# Fitting a nanobody to the strands of an RHS repeat protein

A binding site built mostly from strands offers a broad surface, and this one mixed greasy side chains with polar and charged ones. A binder had to cover the former without leaving the latter short of partners. The target was an RHS repeat domain-containing protein from Rosenbergiella epipactidis, and the binder was a 124-residue nanobody.

Target sequence: RYRSASNELNHFEYDAVGQLTTTRNGQGEVITREWDSRGRMIGLRNPNQQRYQFIWGADSQLIAQVGLDGVTTRHYYDAAGRARAQTFAHDH

Starting nanobody: DVQLVESGGGLVQPGGSLRLSCAYSGSTFFISSIDWYRQAPGKERELVAGITRDLDYLADSTNYADSVKGRFTISRDSAKNTVYLQMNSLKPEDTAVYYCNARVRFFRLEYDYWGQGTQVTVSS

All structures and effects on binding described here were computed, and none was measured in a laboratory. Residues are numbered sequentially along each chain, without an antibody numbering scheme. Every change was made in the binder, and each mutant was built on and compared with the template, the best design up to that point.

## F106I

The F106I mutant was predicted to bind more strongly than the starting design. In CDR3, F106 had rested against target L62 and Q65. Isoleucine kept both and also reached target F54, which suggests that a compact, branched side chain fitted this hydrophobic patch better. Elsewhere, binder L58 lost its packing on target T23, and binder Y111 its hydrogen bond to the backbone of target R84. The mutant became the template.

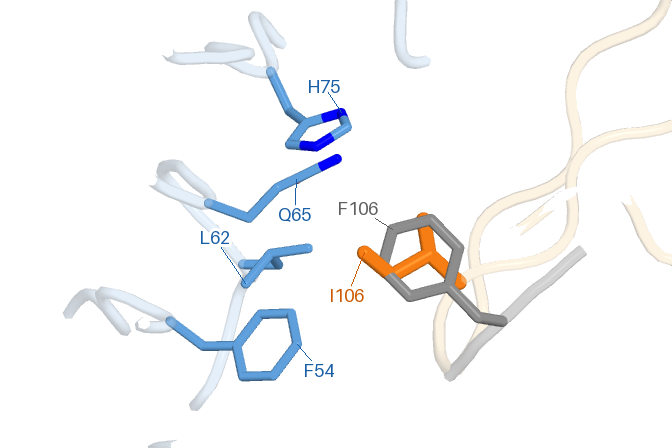
F106I near target F54, L62, Q65 and H75, with the old side chain in gray, the new one in orange and target residues in blue. Here and below, any dashes link polar atoms that lie close in one sampled model; a bond that most other predictions lack is treated as absent in the text.

## F29S

F29S left the nanobody a far weaker predicted binder. The CDR1 phenylalanine had covered target L44, N46 and Y52, and with serine no reliable complex emerged. Losing that cover may have been more than this template could absorb, and the change was set aside.

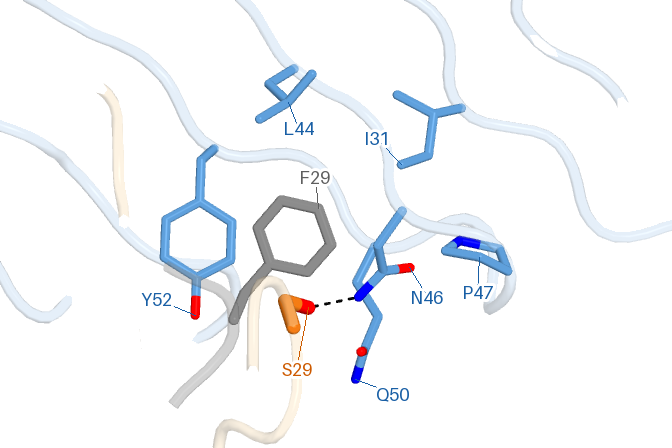
F29S beside target I31, L44, N46, P47, Q50 and Y52.

## F30Y

With F30Y, the modelled complex weakened sharply. F30, also in CDR1, had lain against the rings of target Y52 and F54. Tyrosine adds only a hydroxyl, yet the mutant could not be placed with confidence. The extra group may have lacked room or a polar partner, so F30 stayed.

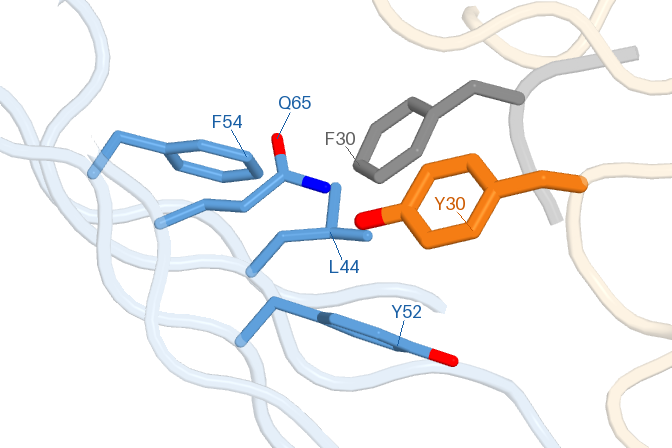
F30Y among target L44, Y52, F54 and Q65.

## F29S/L55A/Y57I

The F29S/L55A/Y57I mutant was predicted to bind far more weakly than the template, and it had no dependable binding mode. Besides removing the ring at binder position 29, it altered two CDR2 residues: L55, which had grazed target I31 and R33, and Y57, which had leaned on target F12. F29S alone had done similar damage, so the result said little about the other two. None was kept.

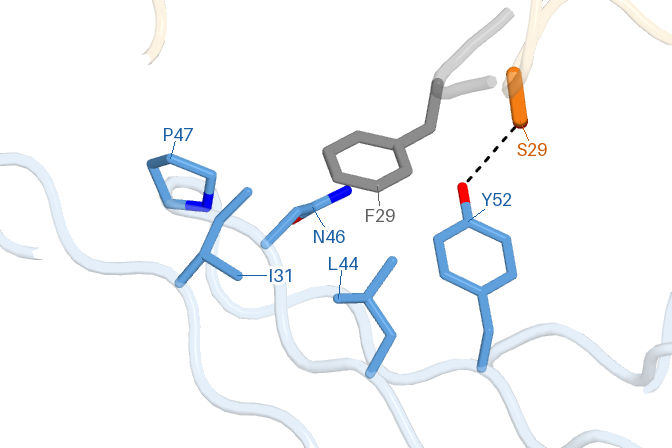
The F29S change with target I31, L44, N46, P47 and Y52.

## F29L/F30W/D56E

F29L/F30W/D56E made for a weaker binder in the prediction. Leucine at 29 held target N46 and Y52 but let go of L44, while tryptophan at 30 kept target F54 and exchanged Y52 for L44. In CDR2, glutamate at 56 preserved the backbone hydrogen bond to target T23 and touched L20, but lacked the aspartate's salt bridge to R33. Binder L58 picked up target T23 and V30. The cost could not be assigned to any one change, and the template stood.

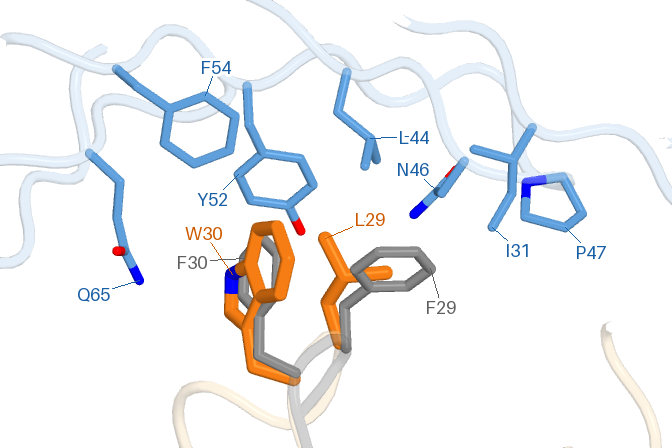
F29L and F30W near target I31, L44, N46, P47, Y52, F54 and Q65.

## F107D

Owing to F107D, the computed complex became much weaker, with no convincing pose. F107 in CDR3 had nestled among target M41, F54, W56 and L62. Aspartate would offer these greasy residues little surface and a charge that is costly to bury, which probably explains the loss. F107 was retained.

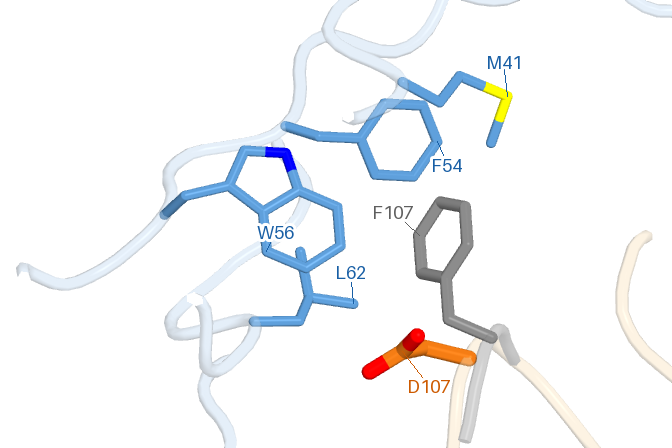
F107D facing target M41, F54, W56 and L62.

## L109P

The L109P mutant was expected to bind much less strongly than the template. L109 in CDR3 had packed against target L62, H75 and Y77, whereas the proline version found no trustworthy fit. Proline has less reach and restricts the backbone, so it may have spoiled both the packing and the loop's shape. Leucine stayed.

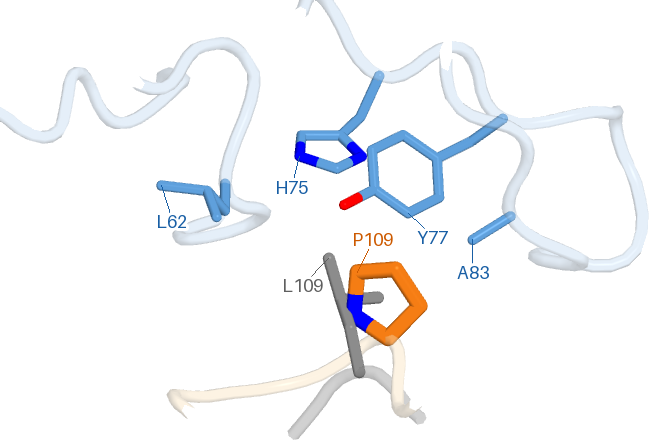
L109P beside target L62, H75, Y77 and A83.

## Y111Q

Y111Q left a much poorer predicted binder, whose position on the target was uncertain. This CDR3 tyrosine had hydrogen-bonded to target H75 while lying across H75, A83, R84 and A85. Glutamine can form hydrogen bonds, but that ability apparently could not replace a broad, rigid ring. The change was dropped.

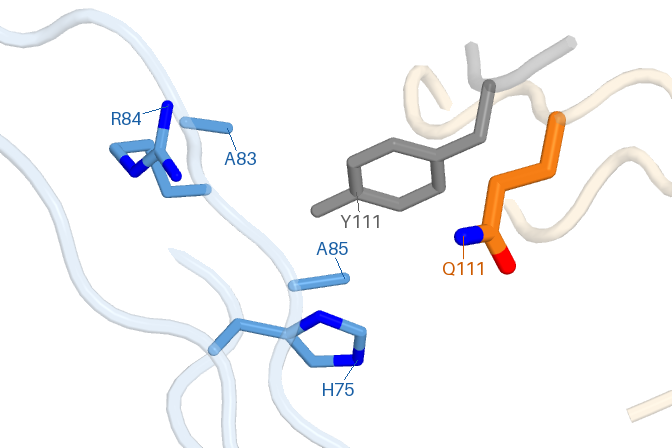
Y111Q with target H75, A83, R84 and A85.

## Y111M

With Y111M, the predicted complex again weakened greatly and lost any well-defined arrangement. Methionine offered hydrophobic surface for the same target residues, but neither the ring nor its hydroxyl. Together, the two substitutions suggested that this spot preferred tyrosine's combination of flat packing and hydrogen bonding. Y111 remained.

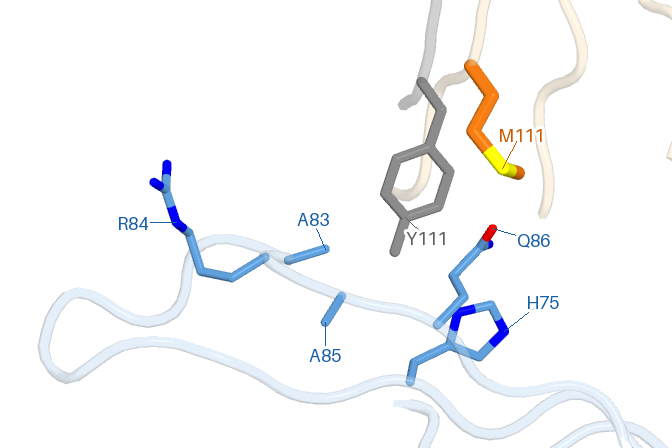
Y111M near target H75, A83, R84, A85 and Q86.

## L55A/Y57I/R108N

The L55A/Y57I/R108N mutant was computed to bind more strongly than the template. Where Y57 had packed only on target F12, isoleucine met N10, F12 and T23, and it made a backbone hydrogen bond to N25. A55 skimmed target I31 and R33, as leucine had. In CDR3, R108 had brushed target S60, and asparagine made no lasting contact.

A closer fit of CDR2 against the strands was a plausible source of the gain, although no mutant isolated Y57I. All three changes entered the template.

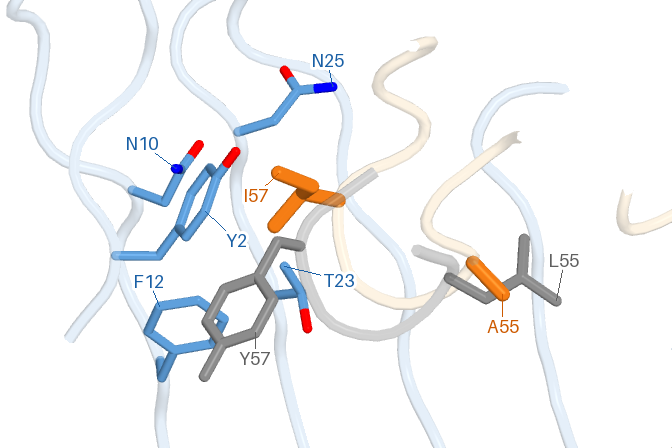
Y57I and L55A, shown with target Y2, N10, F12, T23 and N25.

## F30M/L58R/L109V

F30M/L58R/L109V left the binder far weaker by prediction, without a credible pose. It removed the CDR1 ring from target Y52 and F54, put a charge where L58 in CDR2 had covered target I31 and P47, and shortened the side chain facing target L62, H75 and Y77. Any of these disturbances to hydrophobic packing could have been responsible, and none was adopted.

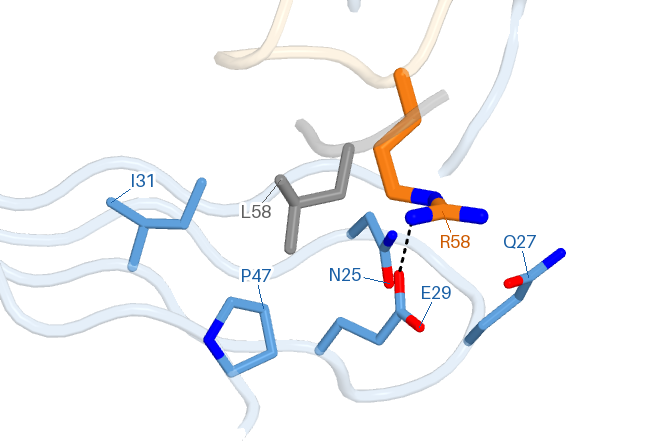
The L58R change beside target N25, Q27, E29, I31 and P47.

## A55L/I106F/E110R

Owing to A55L/I106F/E110R, the modelled complex weakened. The restored L55 still only grazed the target, and CDR3 position 110 made no steady contact with either charge. Phenylalanine at 106 kept target F54 but lost L62 and Q65. Nearby, binder F107 slipped off target F54 and L62, and binder L109 off target Y77.

New hydrogen bonds, from binder N108 to target Y77 and from binder Y111 to the backbone of target R84, evidently did not compensate. The poorer packing agreed with the earlier preference for I106, though three changes were involved. The template was unchanged.

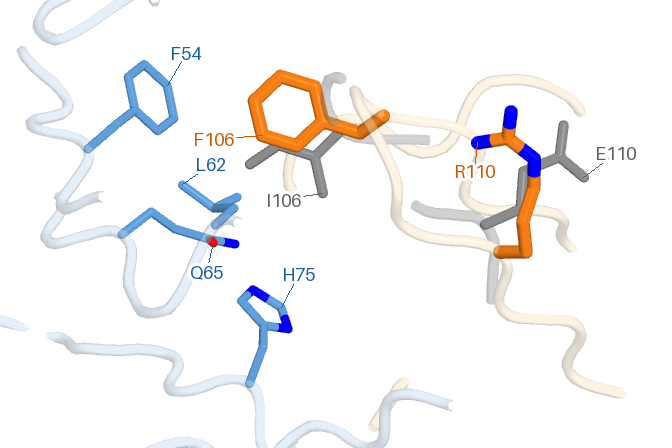
I106F and E110R, shown with target F54, L62, Q65 and H75.

## E110S

The E110S mutant was predicted to bind about as strongly as the template. Neither glutamate nor serine engaged the target consistently, so this charge seemed to matter little. With nothing gained, E110 was kept.

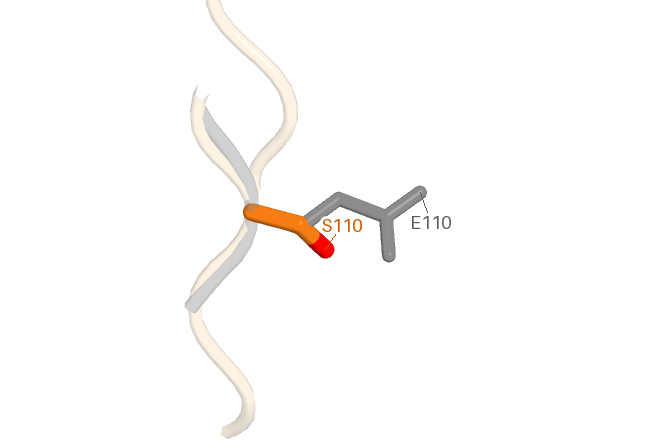
E110S, with no target residue close enough to be drawn.

## S27G/I57R/I106L

S27G/I57R/I106L yielded a weaker predicted binder. Glycine in CDR1 gave up the serine's light contact with target T73 and T87, and framework residue D1 also stopped packing on that T87. Arginine at 57 only brushed the residues that isoleucine had engaged, and the backbone hydrogen bond to target N25 passed to binder L58. Leucine at 106 held target F54 and L62 but missed Q65. Several small losses may have added up, and the mutant was discarded.

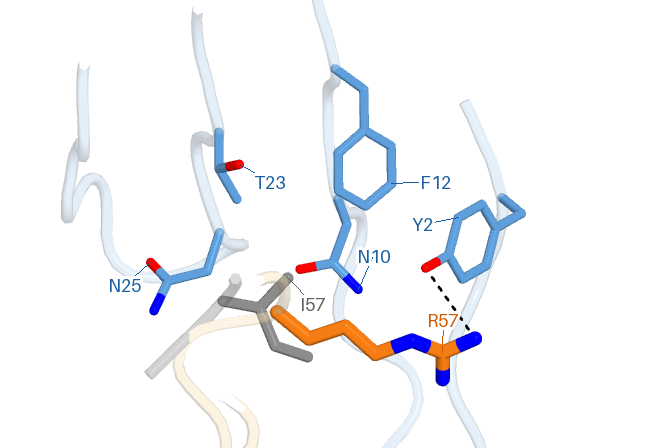
The I57R change near target Y2, N10, F12, T23 and N25.

## D56S/F107L/Y111L

With D56S/F107L/Y111L, the computed complex weakened severely and could not be modelled reliably. D56 had touched target L20, hydrogen-bonded to T23 through the backbone and paired with R33. Serine removed its charge, while the leucines replaced the CDR3 rings that faced target W56 and H75. Earlier results made the lost rings likely culprits, but the effects were not separable. The template stood.

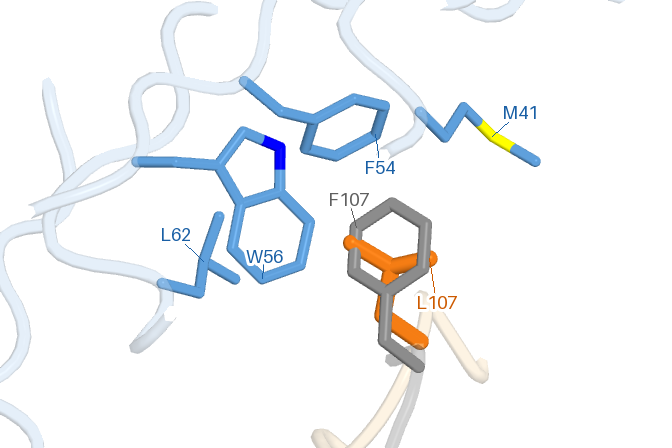
The F107L change among target M41, F54, W56 and L62.

## F29S

On the current template, F29S was predicted to strengthen binding. Serine gave up target L44 and N46, but stayed against Y52 and hydrogen-bonded to it. Binder F30 extended to target L44 and Q65, apparently taking over some of the lost packing. The salt bridge between binder D56 and target R33 disappeared. This mutant became the template.

The same change had been very damaging twice before, and this mutant differed from F29S/L55A/Y57I only by R108N. The contacts did not explain why that difference mattered, but it showed how much a predicted effect could depend on the surrounding sequence.

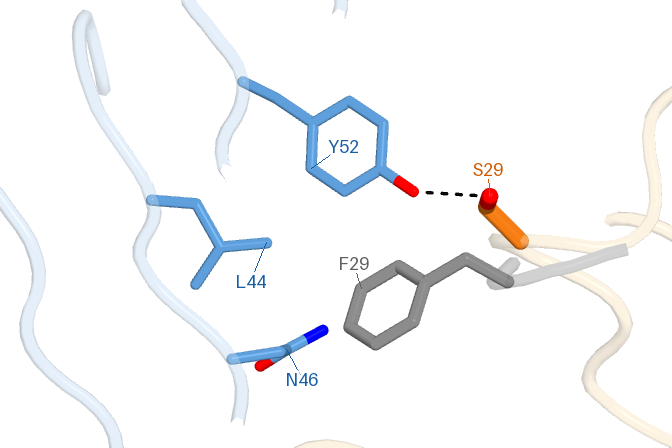
F29S with target L44, N46 and Y52.

## The final design

The best design carried F29S/L55A/Y57I/F106I/R108N. It was predicted to bind far better than the starting nanobody, with moderate confidence in the modelled interface.

Final nanobody: DVQLVESGGGLVQPGGSLRLSCAYSGSTSFISSIDWYRQAPGKERELVAGITRDADILADSTNYADSVKGRFTISRDSAKNTVYLQMNSLKPEDTAVYYCNARVRIFNLEYDYWGQGTQVTVSS

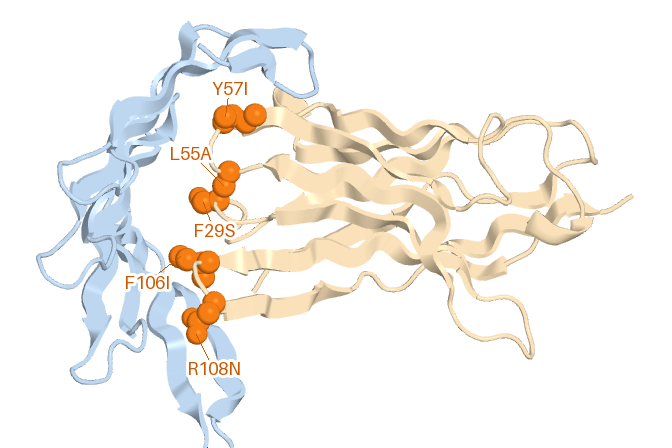
The whole final complex, with the target in pale blue, the binder in pale orange and the side chains that differ from the start as orange spheres.

## What this target wants

The predictions favored a hydrophobic CDR3 face: branched I106 against target F54, L62 and Q65, aromatic F107 among M41, F54, W56 and L62, and L109 against L62, H75 and Y77. They also favored tyrosine at binder 111, both to cover target A83 to A85 and to hydrogen-bond to H75.

In CDR1, they favored phenylalanine at 30 against target Y52 and F54. Serine at 29 helped only once L55A/Y57I/R108N was in place. In CDR2, the preferred design placed aliphatic I57 on target N10, F12 and T23, and L58 on I31, N46 and P47, with backbone hydrogen bonds from binder positions 56 and 57. Binder D1 and S27 added hydrogen bonds to target T87, while position 110 tolerated serine.

The changes to avoid, by these predictions, were a charge at 107, proline at 109, tyrosine at 30 and loss of the ring at 111. Arginine at 57 or 58 also looked unpromising, though it was tried only alongside other changes.